The target is a DUF3848 domain-containing protein.

Target sequence: MFIDYVQILRIKVQKEYDDFIEKLKNIPSSEAINYAYEKVIKEDILICILNENIDNAKAKALSFKSYPLYYCYIEWLKNDCSNMELVSETIDNAMQKATKERQKDERESR

Starting minibinder sequence: SMTKKEIQEFLEEVIVKFRAFVEKNNVDVSDPKELEKAIGDFGWENDEIAGQLLMIGITSKDLSFDDLLDIIMKGVQ

Backbone model:
Amino acid sequence: MFIDYVQILRIKVQKEYDDFIEKLKNIPSSEAINYAYEKVIKEDILICILNENIDNAKAKALSFKSYPLYYCYIEWLKNDCSNMELVSETIDNAMQKATKERQKDERESR
Amino acid sequence: SMTKKEIQEFLEEVIVKFRAFVEKNNVDVSDPKELEKAIGDFGWENDEIAGQLLMIGITSKDLSFDDLLDIIMKGVQ
Repeated sequence: MFIDYVQILRIKVQKEYDDFIEKLKNIPSSEAINYAYEKVIKEDILICILNENIDNAKAKALSFKSYPLYYCYIEWLKNDCSNMELVSETIDNAMQKATKERQKDERESR
Repeated sequence: SMTKKEIQEFLEEVIVKFRAFVEKNNVDVSDPKELEKAIGDFGWENDEIAGQLLMIGITSKDLSFDDLLDIIMKGVQ
């Protein structure tokens, strides 16, 4: 009998996400804001799991986790230093762009 | 979906099969780490059991997948 672990995983992760959102709705807004980053990341993880083609054997392994969404979130956090590198690179690129725009304006006005 | 009686009967059947698995593989059921690894391996090798346990955990309001695994592991201790 074929077991569709991708469907099982998607149901499990969706429920985990919905429970997380319900938790946030039941605390004060001033407290809920502390979870804004986690909410955005978990939502992105959910969207990827729902829409991407997932190998059934990989879905099986992840489905065995108690909290597969949180498991993925913790793996994301382990790469947080690489995320800060992306933020830093983006800021540097923005500063370079702003500098080039100022230099162009100076040349054209001259 | 399964009734409480159907879930109980299924779990009793799984415990019998898991007990055979731990005996075959000489698992030390008194060692929590060995037992947890064994039930993972058992689930990995038995798709229909694993899939049904996962579906019960998804649909039941009272029993999580982890609760079901705990029941099965206690059944062989």

Every structure and outcome here is a computed prediction, and none comes from a measurement.

The first variant, G40F, is worth a look, because it is predicted to improve binding to the target. G40, in the binder's second helix, has no side chain and only grazes the target's F64. The new phenylalanine rests against that residue, and covering one hydrophobic ring with another probably accounts for the gain. This variant becomes the running best.

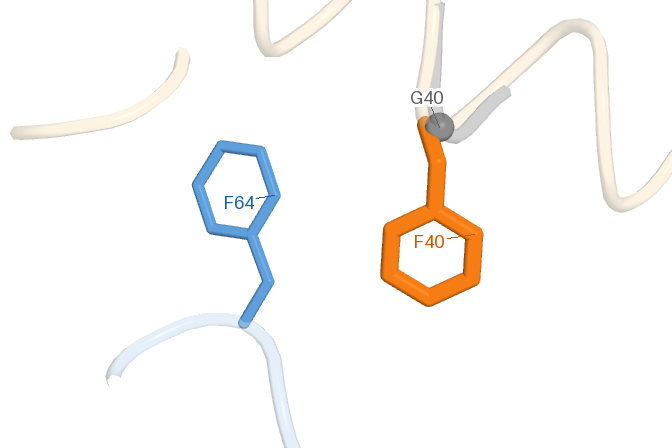
G40F beside the target's F64, with the old residue in gray, the new side chain in orange and the target residue in blue. Here and below, any dashes link polar atoms that lie close in one sampled model; the text goes by what most predictions agree on, which may be fewer bonds.

Carrying D47I and I58L, the binder is expected to attach far less firmly. Its loop residue D47 normally hydrogen-bonds to the target's Y5 and forms a salt bridge with the target's K60, while I58, in the binder's third helix, lies against the target's I8 and I11. The variant cannot be placed reliably on the target, so its contacts are unknown. Isoleucine lacks aspartate's charge and side-chain hydrogen bonding, which makes D47I a natural suspect, but I58L may contribute too. Both are dropped.

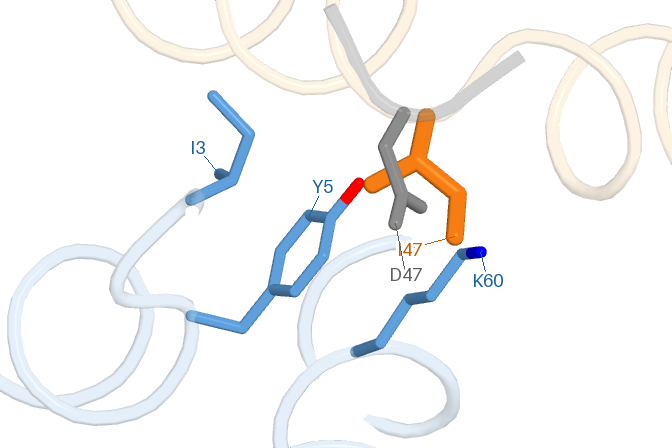
D47I, overlaid on the earlier design's pose, with the target's I3, Y5 and K60.

The combined E48M and I58K change hurts predicted binding badly. In the running best, the binder's loop residue E48 touches the target's M1 and hydrogen-bonds to its backbone. Methionine is poorly suited to making that bond, and lysine at 58 would bring a charge toward the target's hydrophobic I8 and I11. Either could matter, though no dependable bound structure emerges to show it. Neither is kept.

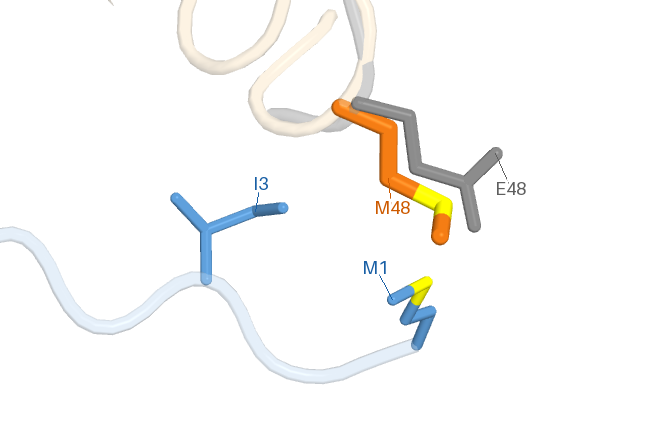
E48M near the target's M1 and I3, superimposed on the earlier design's pose.

For W44F with M55E, the computed effect on binding is strongly unfavorable. In the binder's second helix, F44 keeps tryptophan's contacts with the target's K60, A61 and F64, including the backbone hydrogen bond to K60. In the third helix, M55 sits against the target's I8, whereas E55 hardly reaches it. Trading a greasy side chain for a charged one may spoil that contact, and the smaller ring at 44 may cover its partners less fully. The effects cannot be separated, and the running best stands.

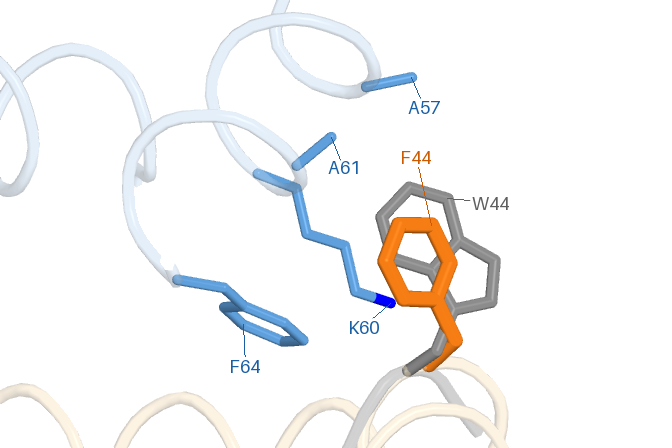
W44F among the target's A57, K60, A61 and F64.

The likely effect of G51M and I58R together is that binding gets much weaker. G51, in the binder's third helix, lies at the edge of contact with the target's I3, Y5 and I8, so a long methionine might crowd them. Arginine at 58, like the earlier lysine, puts a charge where isoleucine meets hydrophobic partners. With no trustworthy model of this complex, both explanations remain guesses. The pair is discarded.

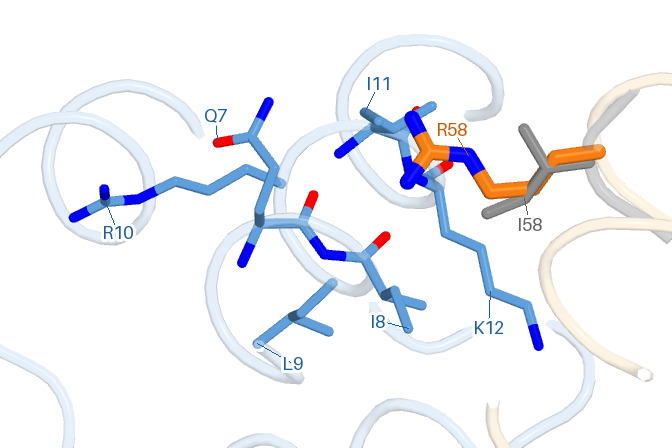
I58R, laid onto the earlier design's pose, alongside the target's Q7 through K12.

With G43L and K61P in place, the binder is predicted to outperform the running best. G43, in the second helix, only brushes the target's K60 and F64, but leucine settles against F64 and adds hydrophobic cover around the ring. Binder position 61 sits in a loop and makes no lasting target contact as either lysine or proline. Nearby, the binder's I58 gains a contact with the target's K12. The leucine offers the most direct explanation, although proline might help by stiffening the loop, and neither is tested alone. Both are carried forward with G40F.

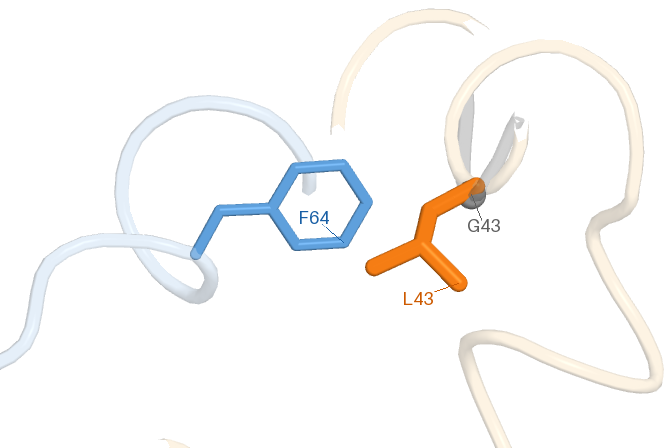
G43L next to the target's F64.

The pairing of L43I and F65L deserves a look, because it impairs modelled binding. Binder positions 43 and 65, the latter in the fourth helix, touch the target's F64 both before and after. I43 even adds a backbone hydrogen bond to the target's K60, and the binder's A50 picks up the target's Y5. The contacts therefore don't explain the decline. Isoleucine's lower helix preference or the loss of the aromatic ring at 65 could be involved. L43 and F65 stay.

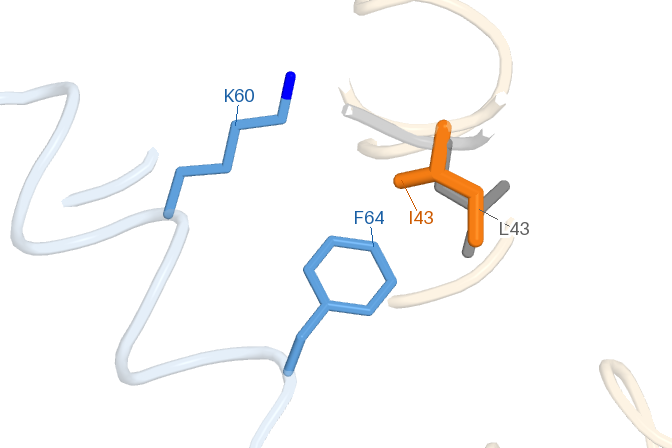
L43I with the target's K60 and F64.

Carrying L54Q, the binder is predicted to attach about as firmly as before. L54, in the third helix, nestles among the target's Y5, I8, S63 and F64. Glutamine keeps I8 and S63, gives up the aromatic partners, and hydrogen-bonds to the target's K12 and S63, including the serine's backbone. Elsewhere, the binder's L43 and G51 gain backbone hydrogen bonds to the target's K60 and Y5, respectively, and its W44 reaches the target's A57, while its D47 loses a hydrogen bond to Y5. The gains seem to offset the losses, and the running best keeps leucine.

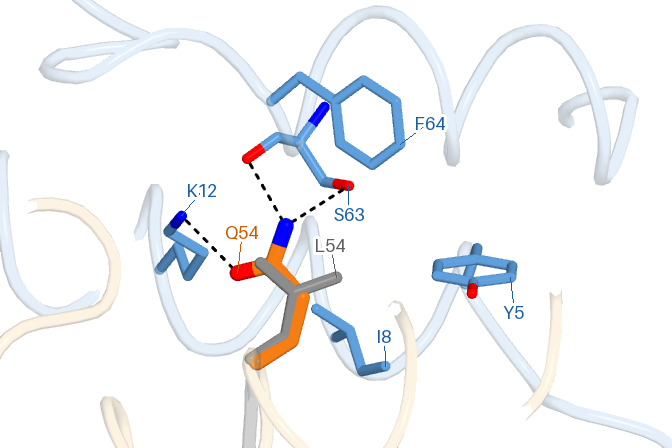
L54Q surrounded by the target's Y5, I8, K12, S63 and F64.

The G51P change helps predicted binding. Where glycine only skims the surface, proline's compact ring presses against the target's I3 and Y5. The binder's W44 also gains the target's A57 and its D47 gains the target's I3, although its E48 stops resting against the target's M1. Proline often disrupts helices, but this position is near the start of the third helix, where it is more easily tolerated. It plausibly fills a small gap while steadying the backbone. G51P joins the running best.

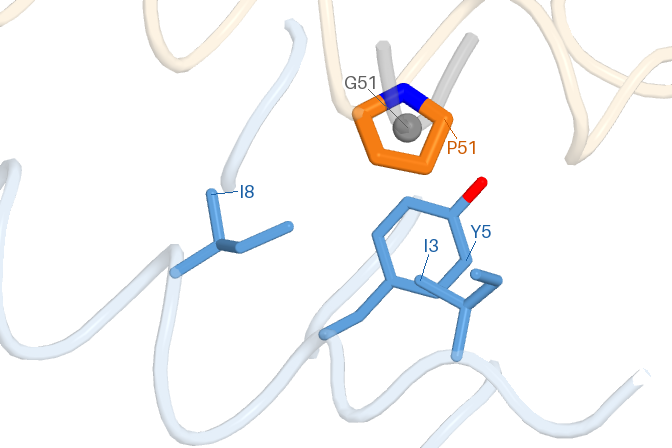
G51P facing the target's I3, Y5 and I8.

For F40M, the predicted effect on binding is unfavorable. Methionine still touches the target's F64, as phenylalanine does, but the binder's W44 loses its contact with the target's A57. Since phenylalanine fares better here than both glycine and methionine, a broad, rigid ring seems to offer something a flexible hydrophobic chain does not. F40 is retained.

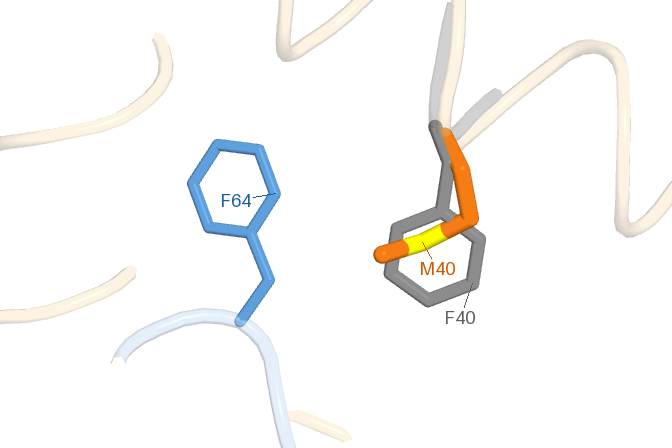
F40M beside the target's F64.

The expected result of L54P is much weaker binding. Leucine's contacts with the target's Y5, I8, S63 and F64 give way to a complex too uncertain to interpret. Position 54 lies deeper into the binder's third helix than 51, so proline, which has no backbone amide hydrogen, probably disrupts the helical hydrogen bonding. It also lacks the reach of leucine or glutamine. The replacement is set aside.

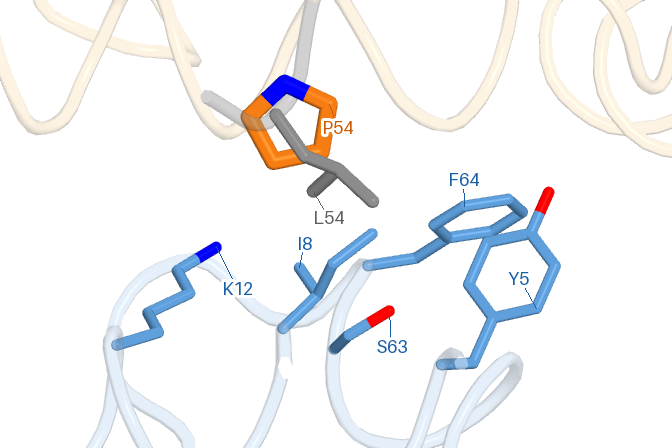
L54P, overlaid on the earlier design's pose, with the target's Y5, I8, K12, S63 and F64.

With L54V in place, the binder underperforms the running best in the predictions. Valine holds on to the target's I8 and F64 but loses Y5 and S63, while the binder's I58 gains the target's K15. The comparison with glutamine is useful: a longer polar side chain roughly matches leucine, yet a shorter hydrophobic one falls behind. Reach, perhaps to the target's S63, may matter more than greasiness alone, and valine is also less at home in a helix. Leucine stays.

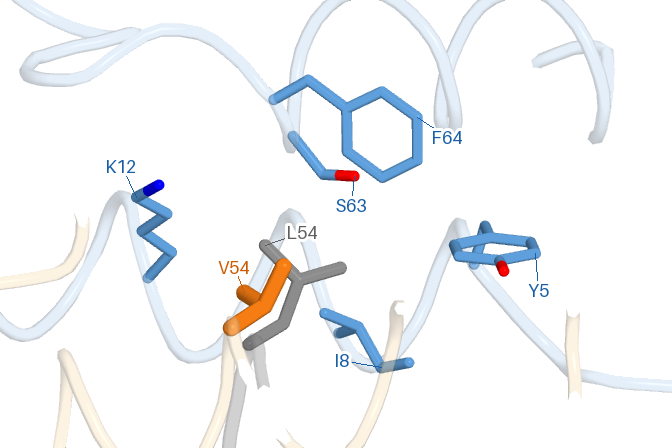
L54V among the target's Y5, I8, K12, S63 and F64.

L54H with F65W merits a look, because it sharply impairs computed binding. The binder's L54 and F65 both lean on the target's F64, and each replacement introduces a bulkier shape. Crowding around that ring is a reasonable guess, but the variant has no reliable bound arrangement, and the loss cannot be assigned to either replacement. Neither goes forward.

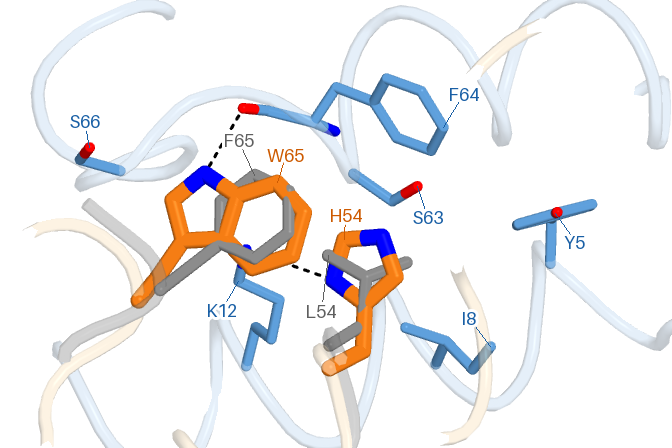
L54H and F65W with the target's Y5, I8, K12, S63, F64 and S66.

Carrying W44Q, the binder is expected to hold the target far less firmly. Tryptophan spans the target's A57, K60, A61 and F64 and makes a backbone hydrogen bond to K60. Where the glutamine variant would sit is unclear. A smaller polar side chain probably cannot replace that broad hydrophobic face, a reading that also fits the poor showing of the variant containing W44F. The running best keeps W44.

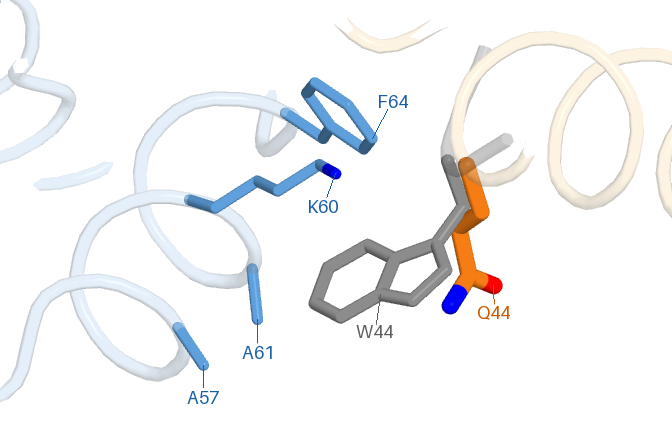
W44Q, superimposed on the earlier design's pose, near the target's A57, K60, A61 and F64.

The P51L change greatly hurts modelled binding. Proline contacts the target's I3 and Y5, whereas leucine contacts I3 and I8, and the binder's L54 loses touch with the target's S63. The larger side chain may nudge the third helix out of position while also giving up proline's backbone restraint. P51 remains.

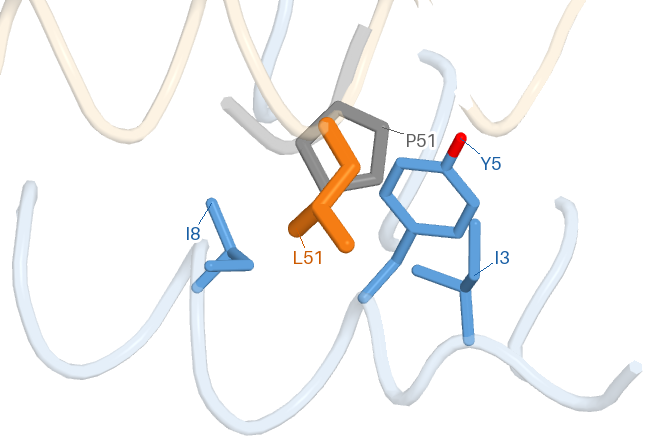
P51L facing the target's I3, Y5 and I8.

For A50V, the computed effect on binding is highly unfavorable. A50, early in the binder's third helix, tucks its methyl group against the target's F64. No convincing placement is found for the valine variant, so the cause is uncertain. The space may be too tight for a branched side chain, and valine favors helices less than alanine does. The replacement is not kept.

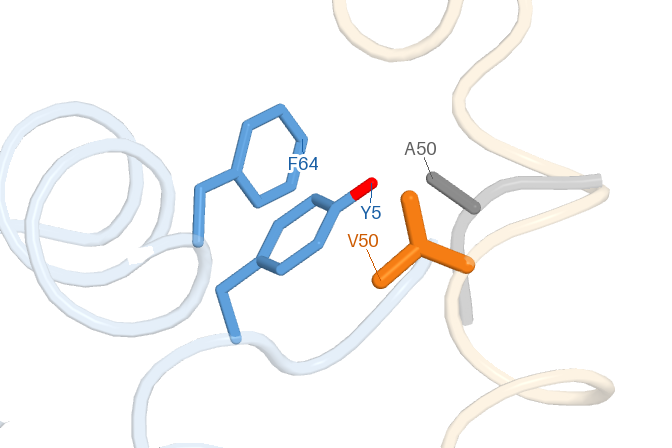
A50V with the target's Y5 and F64.

The best design overall carries G40F, G43L, G51P and K61P. It is predicted to bind far better than the starting design, and its interface is modelled with confidence.

Final sequence: SMTKKEIQEFLEEVIVKFRAFVEKNNVDVSDPKELEKAIFDFLWENDEIAPQLLMIGITSPDLSFDDLLDIIMKGVQ

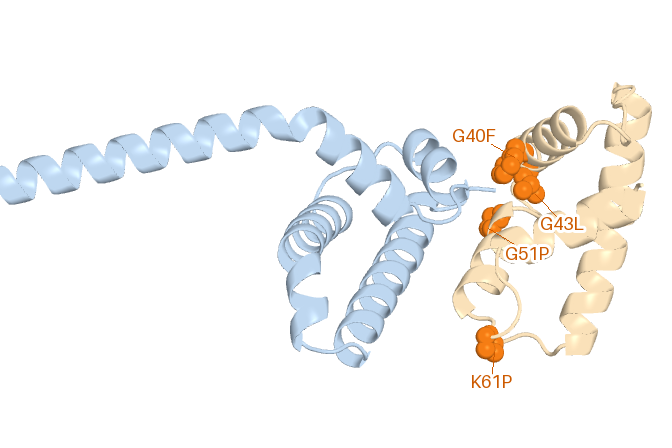
The whole final complex, with the target in pale blue, the binder in pale orange and the side chains that differ from the start as orange spheres.

Against this target, the predictions favor a close-fitting hydrophobic surround for the target's F64. The binder supplies it with aromatic rings at 40 and 65, leucine at 43, a small alanine at 50 and tryptophan at 44, which also covers the target's A57, K60 and A61. Binder position 54 links this patch to the target's Y5, I8 and S63, and does best with a helix-friendly side chain of sufficient reach: leucine, or about equally glutamine, which trades some packing for hydrogen bonds.

Beside the target's I3 and Y5, the predictions favor a compact proline at binder position 51. The best design also keeps D47 for its hydrogen bond to the target's Y5 and salt bridge to K60, M55 against the target's I8, and I58 against the target's I11 and K12, although these positions are changed only in pairs. Its D66 hydrogen-bonds to the target's S66 and goes untested.

The binder replacements predicted to be worth avoiding are extra bulk at 50 or 51, proline or valine at 54, methionine in place of the ring at 40 and glutamine at 44. Less certainly, the same goes for adding charge at 55 or 58 and removing it at 47.